Tuning a nanobody against a DUF1799 protein

The target is a DUF1799 domain-containing protein from Rhodobacterales: MALEEADRSFGLWAENLPALEAFFAVSNQWRVSPVFGGPPLWLGLDYAACRAAWDSAGIVITPELWAGFQTVEAAAKDALNSR

The starting nanobody, numbered sequentially along its chain, is: QVQLVETGGGLVQPGGSLRLSCTASGFYFISPYMRWVRQAPGKGLEWLSGIEVAGGTTTYADSVKGRFTISRDNAKNTLYLQMNSLQPDDTAVYFCAAEVLEFSLSSISPEIRDYWGQGTQVTVSS

The two are predicted to dock like this:
């Protein structure tokens, strides 16, 4: 059970590697809102800008890659806003 | 692996100026906050200035406000500290530090981790 769970976790991570690569290709496209007296609020990536960046990089966004990318984006947003 | 490397330190006369640089190297990274911190001989760490990378908002310690200017070249992931009107009590090791969003192999939930350079010596003396 532990070996199978570790294998399944590694397999899920390996399947998410393309999503991570897609995410890093657009990691400069965040929308943010200033907050008085603290870190800014991270609102999410600008998807129109992401499309332009992915097109220029030759990255093809399939439905599976899109779902993985959004999972990574949400996790990153939570971490950035938990500062 | 993220590395921060400071450059631009050295010996300068009182009233002089120096510009420090901090260049990030390694894998792609996202840093929401970068800052400069110094440690004078025999003293603790003193935060000097920080920049919220996304909004460009800068903050300064009262001890350096008006004399030091933090800036960042977004395209190069390079942080700068322009230091003017240097005084002997500005003598210290100057560190660049960054919060970095970091992913791990064991989780898609990233964490914010803190990275520090090794520091660059600034000496203000006649």
């Amino acid at each position: 059970m532990a070996l199978e769970e570790a294998d399944r976790s590694f397999g899920l991570w390996a399947e998410n590697l393309p999503a991570l690569e897609a995410f890093f290709a657009v990691s400069n496209q965040w929308r943010v809102s200033p907050v008085f007296g603290g870190p800014p609020l991270w609102l999410g990536l600008d998807y129109a800008a992401c499309r332009a960046a992915w097109d220029s990089a030759g990255i093809v966004i399939t439905p599976e890659l899109w779902a993985g990318f959004q999972t990574v984006e949400a996790a990153a947003k939570d971490a950035l806003n938990s500062r | 692996q993220v590395q921060l490397v400071e450059t631009g330190g050295g010996l300068v006369q009182p009233g002089g100026s120096l510009r420090l640089s901090c260049t990030a190297s390694g894998f792609y990274f996202i840093s929401p906050y970068m800052r400069w911190v110094r440690q004078a001989p025999g003293k603790g760490l003193e935060w000097l200035s920080g920049i919220e990378v996304a909004g460009g908002t800068t903050t300064y310690a009262d001890s350096v406000k008006g004399r030091f200017t933090i800036s960042r070249d977004n395209a190069k992931n390079t942080l700068y500290l322009q230091m003017n009107s240097l005084q002997p009590d500005d003598t210290a090791v100057y560190f660049c530090a960054a919060e970095v969003l970091e992913f791990s192999l064991s989780s898609i939930s990233p964490e914010i981790r803190d990275y520090w350079g090794q520091g660059t010596q600034v000496t203000v003396s006649s």

Every structure and binding change described here is a computational prediction, not a laboratory observation.

The first candidate makes the swap G55I in the nanobody's CDR2 loop, and computed binding goes up. Gly55 has no lasting contact with the target, whereas Ile55 rests against the target's Val32, Pro34 and Pro40. The gain probably comes from covering this nonpolar patch. This candidate becomes the parent, the design on which new swaps are made.

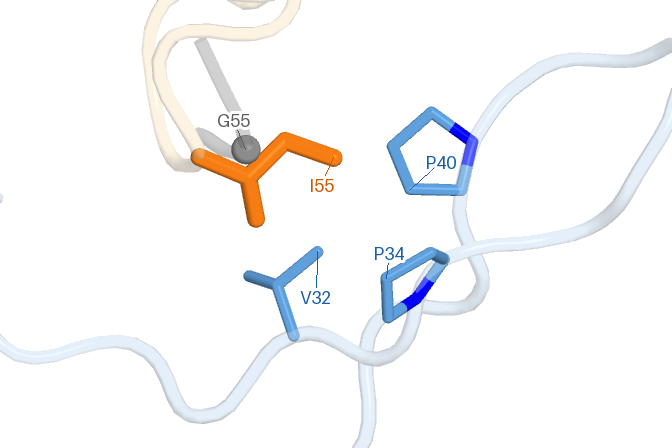
G55I beside target Val32, Pro34 and Pro40, with the old residue in gray, the new one in orange and target residues in blue. Only one of the repeated predictions is pictured each time, with dashes for its possible hydrogen bonds; the text follows the consensus of the predictions, so the two can differ.

With S104I and L105F in CDR3, predicted binding is essentially unchanged. Ser104 grazes the target's Trp13 and Leu105 leans on it. After the swaps, Ile104 finds no regular partner and Phe105 lies against target Ser9 and Phe10, apparently an even trade. The parent stays.

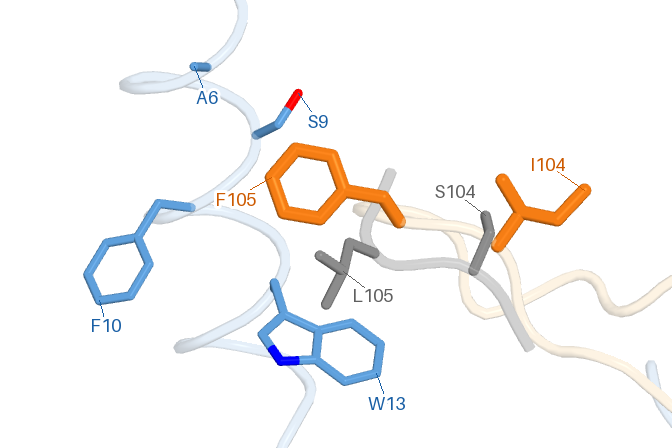
L105F and S104I with target Ser9, Phe10 and Trp13.

Combining P32E in CDR1, A54V in CDR2 and F103Y in CDR3 sends computed binding sharply down. Glu32 makes a salt bridge to target Arg83, and Tyr103 adds a hydrogen bond to the backbone of target Val72. However, position 32 loses the target's Trp42, and both Val54 and Ile55 lose its Val32. The polar gains may not repay the lost nonpolar contact.

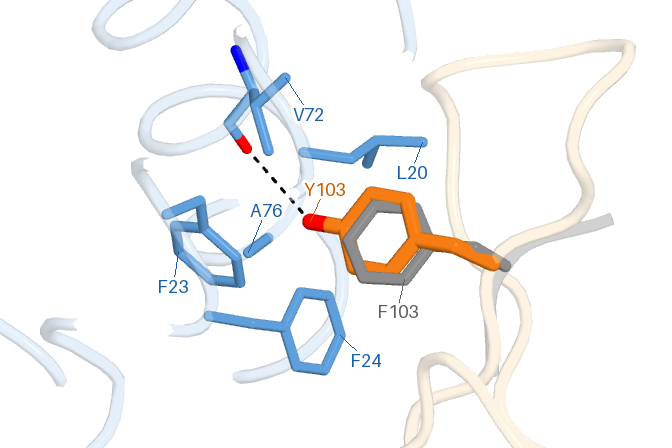
F103Y among target Leu20, Phe23, Phe24 and Val72.

A54S in CDR2 and I108A in CDR3 leave predicted affinity about level. Ser54 is nearly as small as alanine and keeps the same target neighbors, Val32 and Trp42. Ala108 gives up the isoleucine's contact with target Asn16. Neither swap is kept.

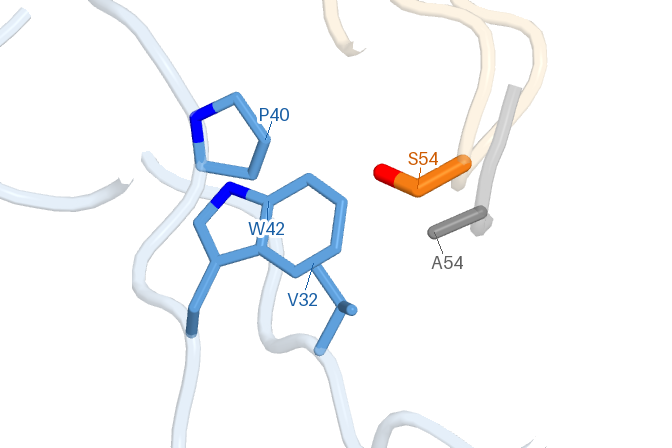
A54S next to target Val32, Pro40 and Trp42.

The next candidate joins Y28F in CDR1 to E52D and V53L in CDR2, and its predicted affinity is lower. Phe28 keeps target Phe24 and adds Leu17, Leu20 and Glu21, while position 53 stays out of contact. Asp52, one carbon shorter than glutamate, loses the salt bridge to target Arg83. That is a plausible cause, though the swap is not tested alone.

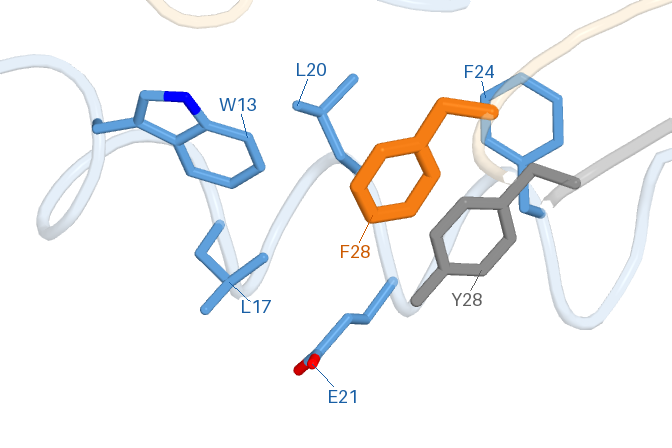
Y28F with target Leu17, Leu20, Glu21 and Phe24.

P110A, a single swap in CDR3, is expected to help. Pro110 touches the target's Ala75 and Ala76, and Ala110 keeps only Ala75. Elsewhere in the loop, though, Phe103, Leu105 and Ile108 pick up target Ala76, Leu20 and Thr71, respectively. Removing proline's rigid ring may let the loop settle against the target's helices. Ala110 joins the parent.

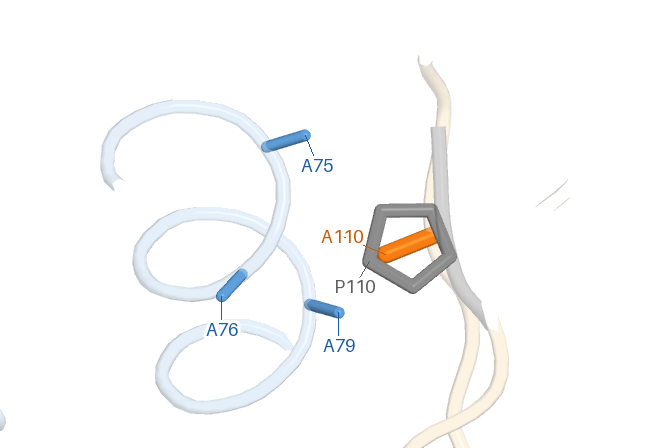
P110A alongside target Ala75, Ala76 and Ala79.

When A54F in CDR2 comes with S106G and I112L in CDR3, predicted binding is reduced. Phe54 holds on to target Trp42 but loses Val32, so its large ring gains no new partner. Position 106 remains marginal, and Leu112 adds target Arg83 to the existing contacts with Ala79 and Leu80. A poorly seated ring or a glycine-loosened loop could be responsible.

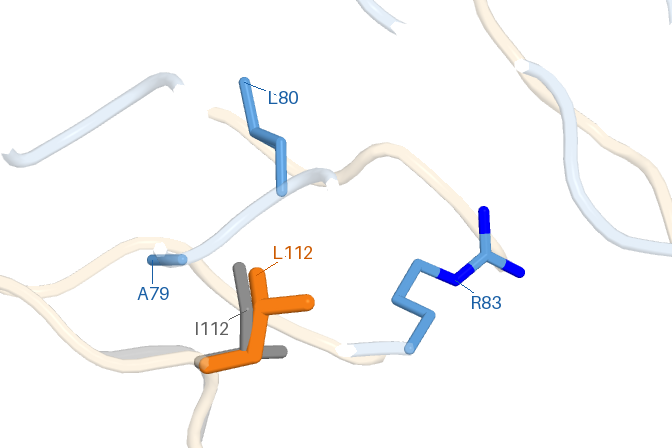
I112L near target Ala79, Leu80 and Arg83.

Another candidate tries A54F and I112L with S31P in CDR1, and predicted affinity is higher. The nanobody shifts on the target, and Phe54 nestles among target Phe24, Ser27, Trp30, Trp42 and Leu80, a largely aromatic pocket suited to its ring. Leu112 trades target Leu80 for Arg83. In CDR1, Tyr28 leaves target Phe24 to hydrogen-bond with Glu21, and Phe29 reaches target Leu17 and Leu20.

Like the serine before it, Pro31 makes no lasting contact. It may shape CDR1 for the new arrangement, although keeping Ser106 also separates this candidate from the previous one. All three swaps pass into the parent.

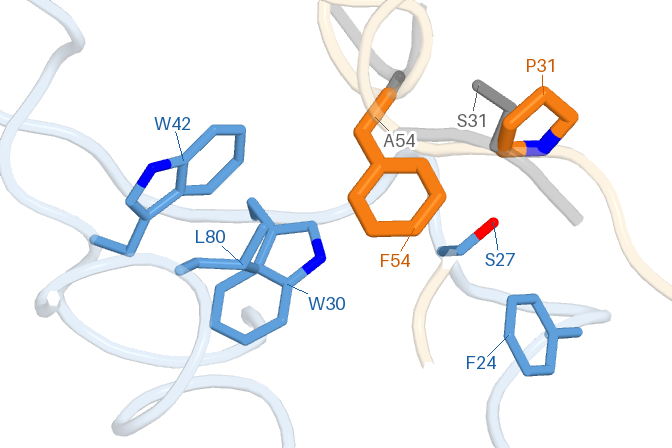
A54F and S31P, with the old binder overlaid on the new pose, near target Phe24, Trp30, Trp42 and Leu80.

Restoring the CDR3 proline with A110P is expected to hurt badly. Either residue touches target Ala75, but with proline the nanobody moves, breaking Tyr28's hydrogen bond and pulling Phe29 off target Leu17 and Leu20. This again suggests that position 110 acts through loop shape.

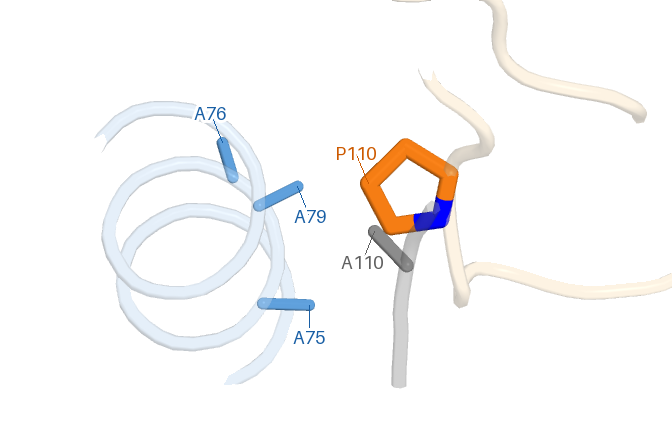
A110P beside target Ala75, Ala76 and Ala79.

With P32D in CDR1, F54K in CDR2 and S104F in CDR3, predicted affinity is far lower. Of the pocket that held Phe54, Lys54 retains only target Ser27. Asp32 still meets target Leu80, and position 104 remains unengaged. Replacing a ring with a charge in such oily surroundings is the likeliest problem, though the three effects cannot be separated.

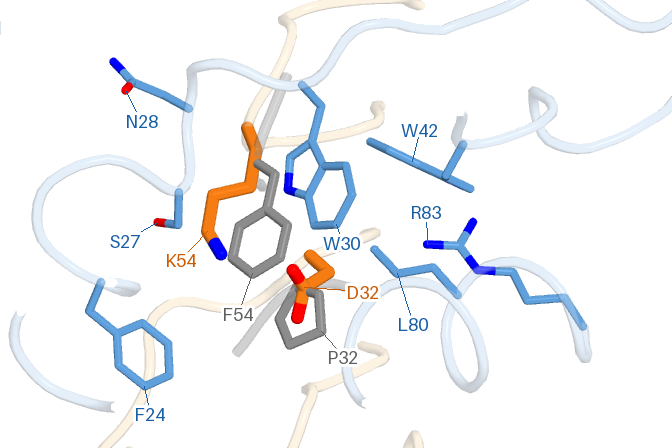
F54K and P32D with target Phe24, Ser27, Trp30, Trp42 and Leu80.

E52M in CDR2, together with L101V and S107M in CDR3, greatly reduces predicted binding. Met52 lies against target Pro39 and Pro40 but cannot replace the salt bridge to Arg83. The shorter Val101 keeps target Ala76 and loses Phe23, and CDR1 sheds contacts too. Met107's new reach to target Asn16, Leu20 and Val72 apparently cannot compensate.

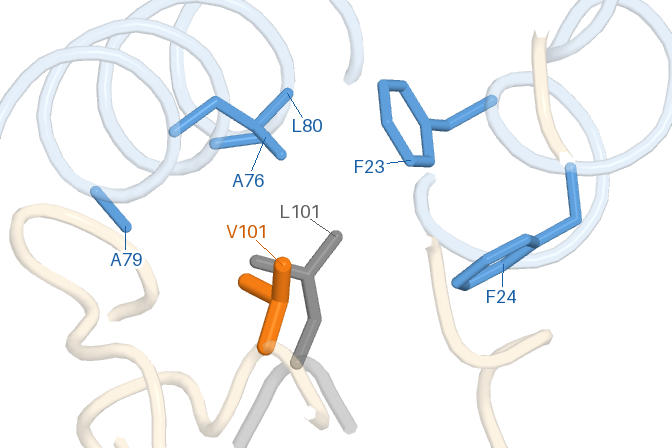
L101V among target Phe23, Phe24, Ala76 and Leu80.

Removing a CDR3 side chain with L105G makes computed binding go down. The local contacts do little to explain this, since Leu105 only brushes target Leu12 and Gly105 only brushes Asn16. Farther away, the nanobody's Phe29 loses target Leu17, Leu20 and Glu21, so a more flexible CDR3 may unsettle CDR1.

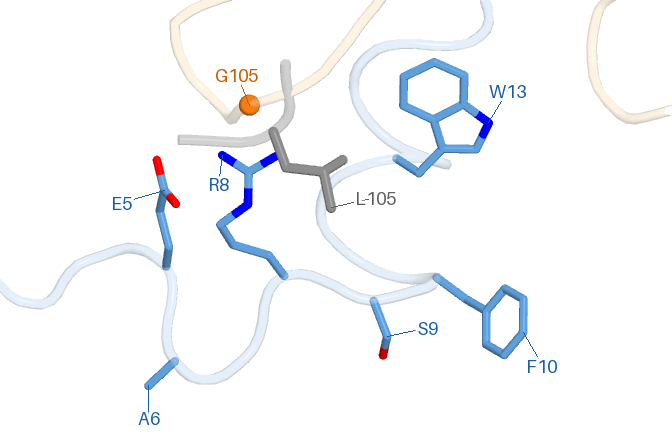
L105G near target Ser9, Phe10 and Trp13.

For L101W, also in CDR3, predicted affinity is much lower. Leu101 sits against the target's Phe23 and Ala76, while Trp101 touches Phe24, Ala76 and Leu80. The nanobody's nearby Phe103 comes away from target Ala75 and Ala76, which suggests that the bulky indole crowds its neighbor.

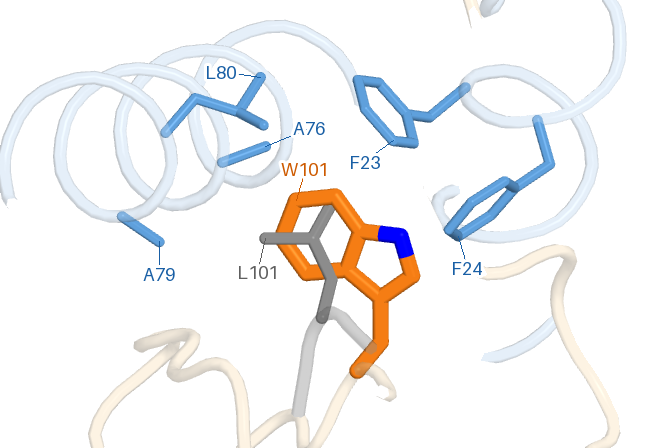
L101W with target Phe23, Phe24, Ala76 and Leu80.

The CDR3 swap E111I is expected to make little difference. Glutamate and isoleucine both merely skim target Ala79, so the chemistry here seems to matter little. The parent keeps Glu111.

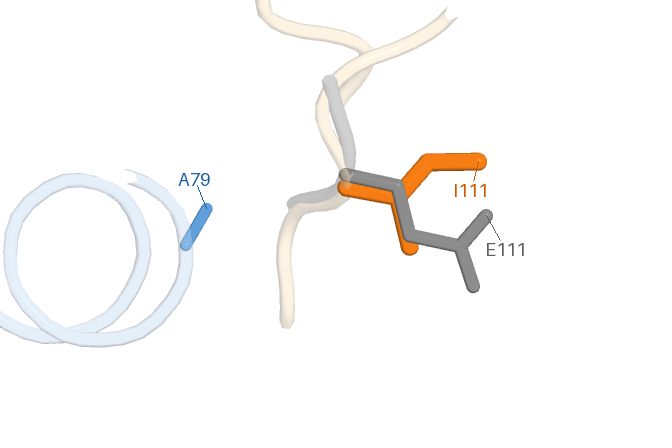
E111I next to target Ala79.

Pairing I55E in CDR2 with E99R in CDR3 drives computed binding far down. Ile55 covers target Val32 and Trp42 in the parent, but Glu55 meets only Pro34. Arg99 replaces a salt bridge to target Arg83 with a glancing approach between like charges. The nanobody also shifts, rearranging its CDR1 contacts. Either swap could account for the drop.

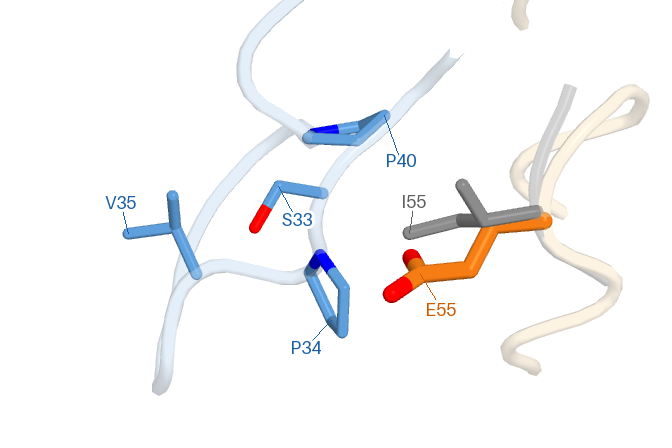
I55E, with the old binder overlaid on the new pose, near target Ser33, Pro34, Val35 and Pro40.

With L105P and I108S in CDR3, predicted binding is improved. Where Leu105 hardly reached the target, Pro105 rests on its Trp13 and makes a backbone hydrogen bond to its Asn16. Ser108, like the isoleucine, only grazes target Thr71 and Ala75. As the nanobody repositions, Ser107 also hydrogen-bonds to Asn16, Glu102 meets target Phe10, and Tyr28 meets target Leu12. Proline may hold the loop in a useful shape, but the credit belongs to the pair, and both are kept.

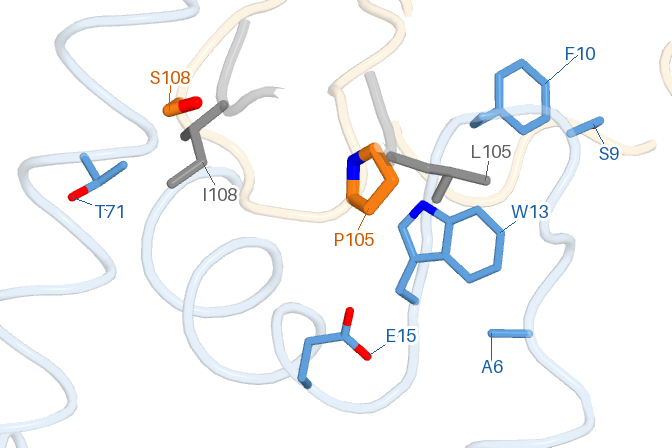
L105P and I108S with target Phe10, Trp13, Glu15 and Thr71.

That candidate is the best overall, with predicted affinity far higher than the starting nanobody's and a confidently modelled interface. It carries S31P, A54F, G55I, L105P, I108S, P110A and I112L: QVQLVETGGGLVQPGGSLRLSCTASGFYFIPPYMRWVRQAPGKGLEWLSGIEVFIGTTTYADSVKGRFTISRDNAKNTLYLQMNSLQPDDTAVYFCAAEVLEFSPSSSSAELRDYWGQGTQVTVSS

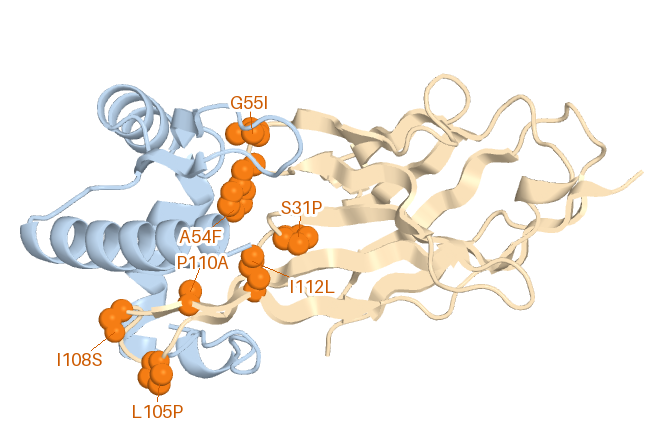
The whole final complex, with the target in pale blue, the nanobody in pale orange and side chains that differ from the start as orange spheres.

Against this target, the predictions favor a broad nonpolar interface with a few well-placed polar partners. In CDR2, that means phenylalanine at 54, provided it can reach the pocket lined by target Phe24, Trp30, Trp42 and Leu80, and a hydrophobic residue such as isoleucine at 55. Along the target's helices, the nanobody's aromatic Phe29 and Phe103 and its mid-sized Leu101 and Leu112 supply the packing, while Tyr28 hydrogen-bonds to target Glu21. Glutamates at 52 and 99 offer the charge and reach to pair with target Arg83.

Loop shape appears to matter as well. The predictions favor alanine over proline at 110, and prolines at 31 and 105 alongside their companion swaps. They disfavor tryptophan at 101, glycine at 105, and combinations that put charges at 32, 54 or 55 or give up a salt bridge to the target's Arg83.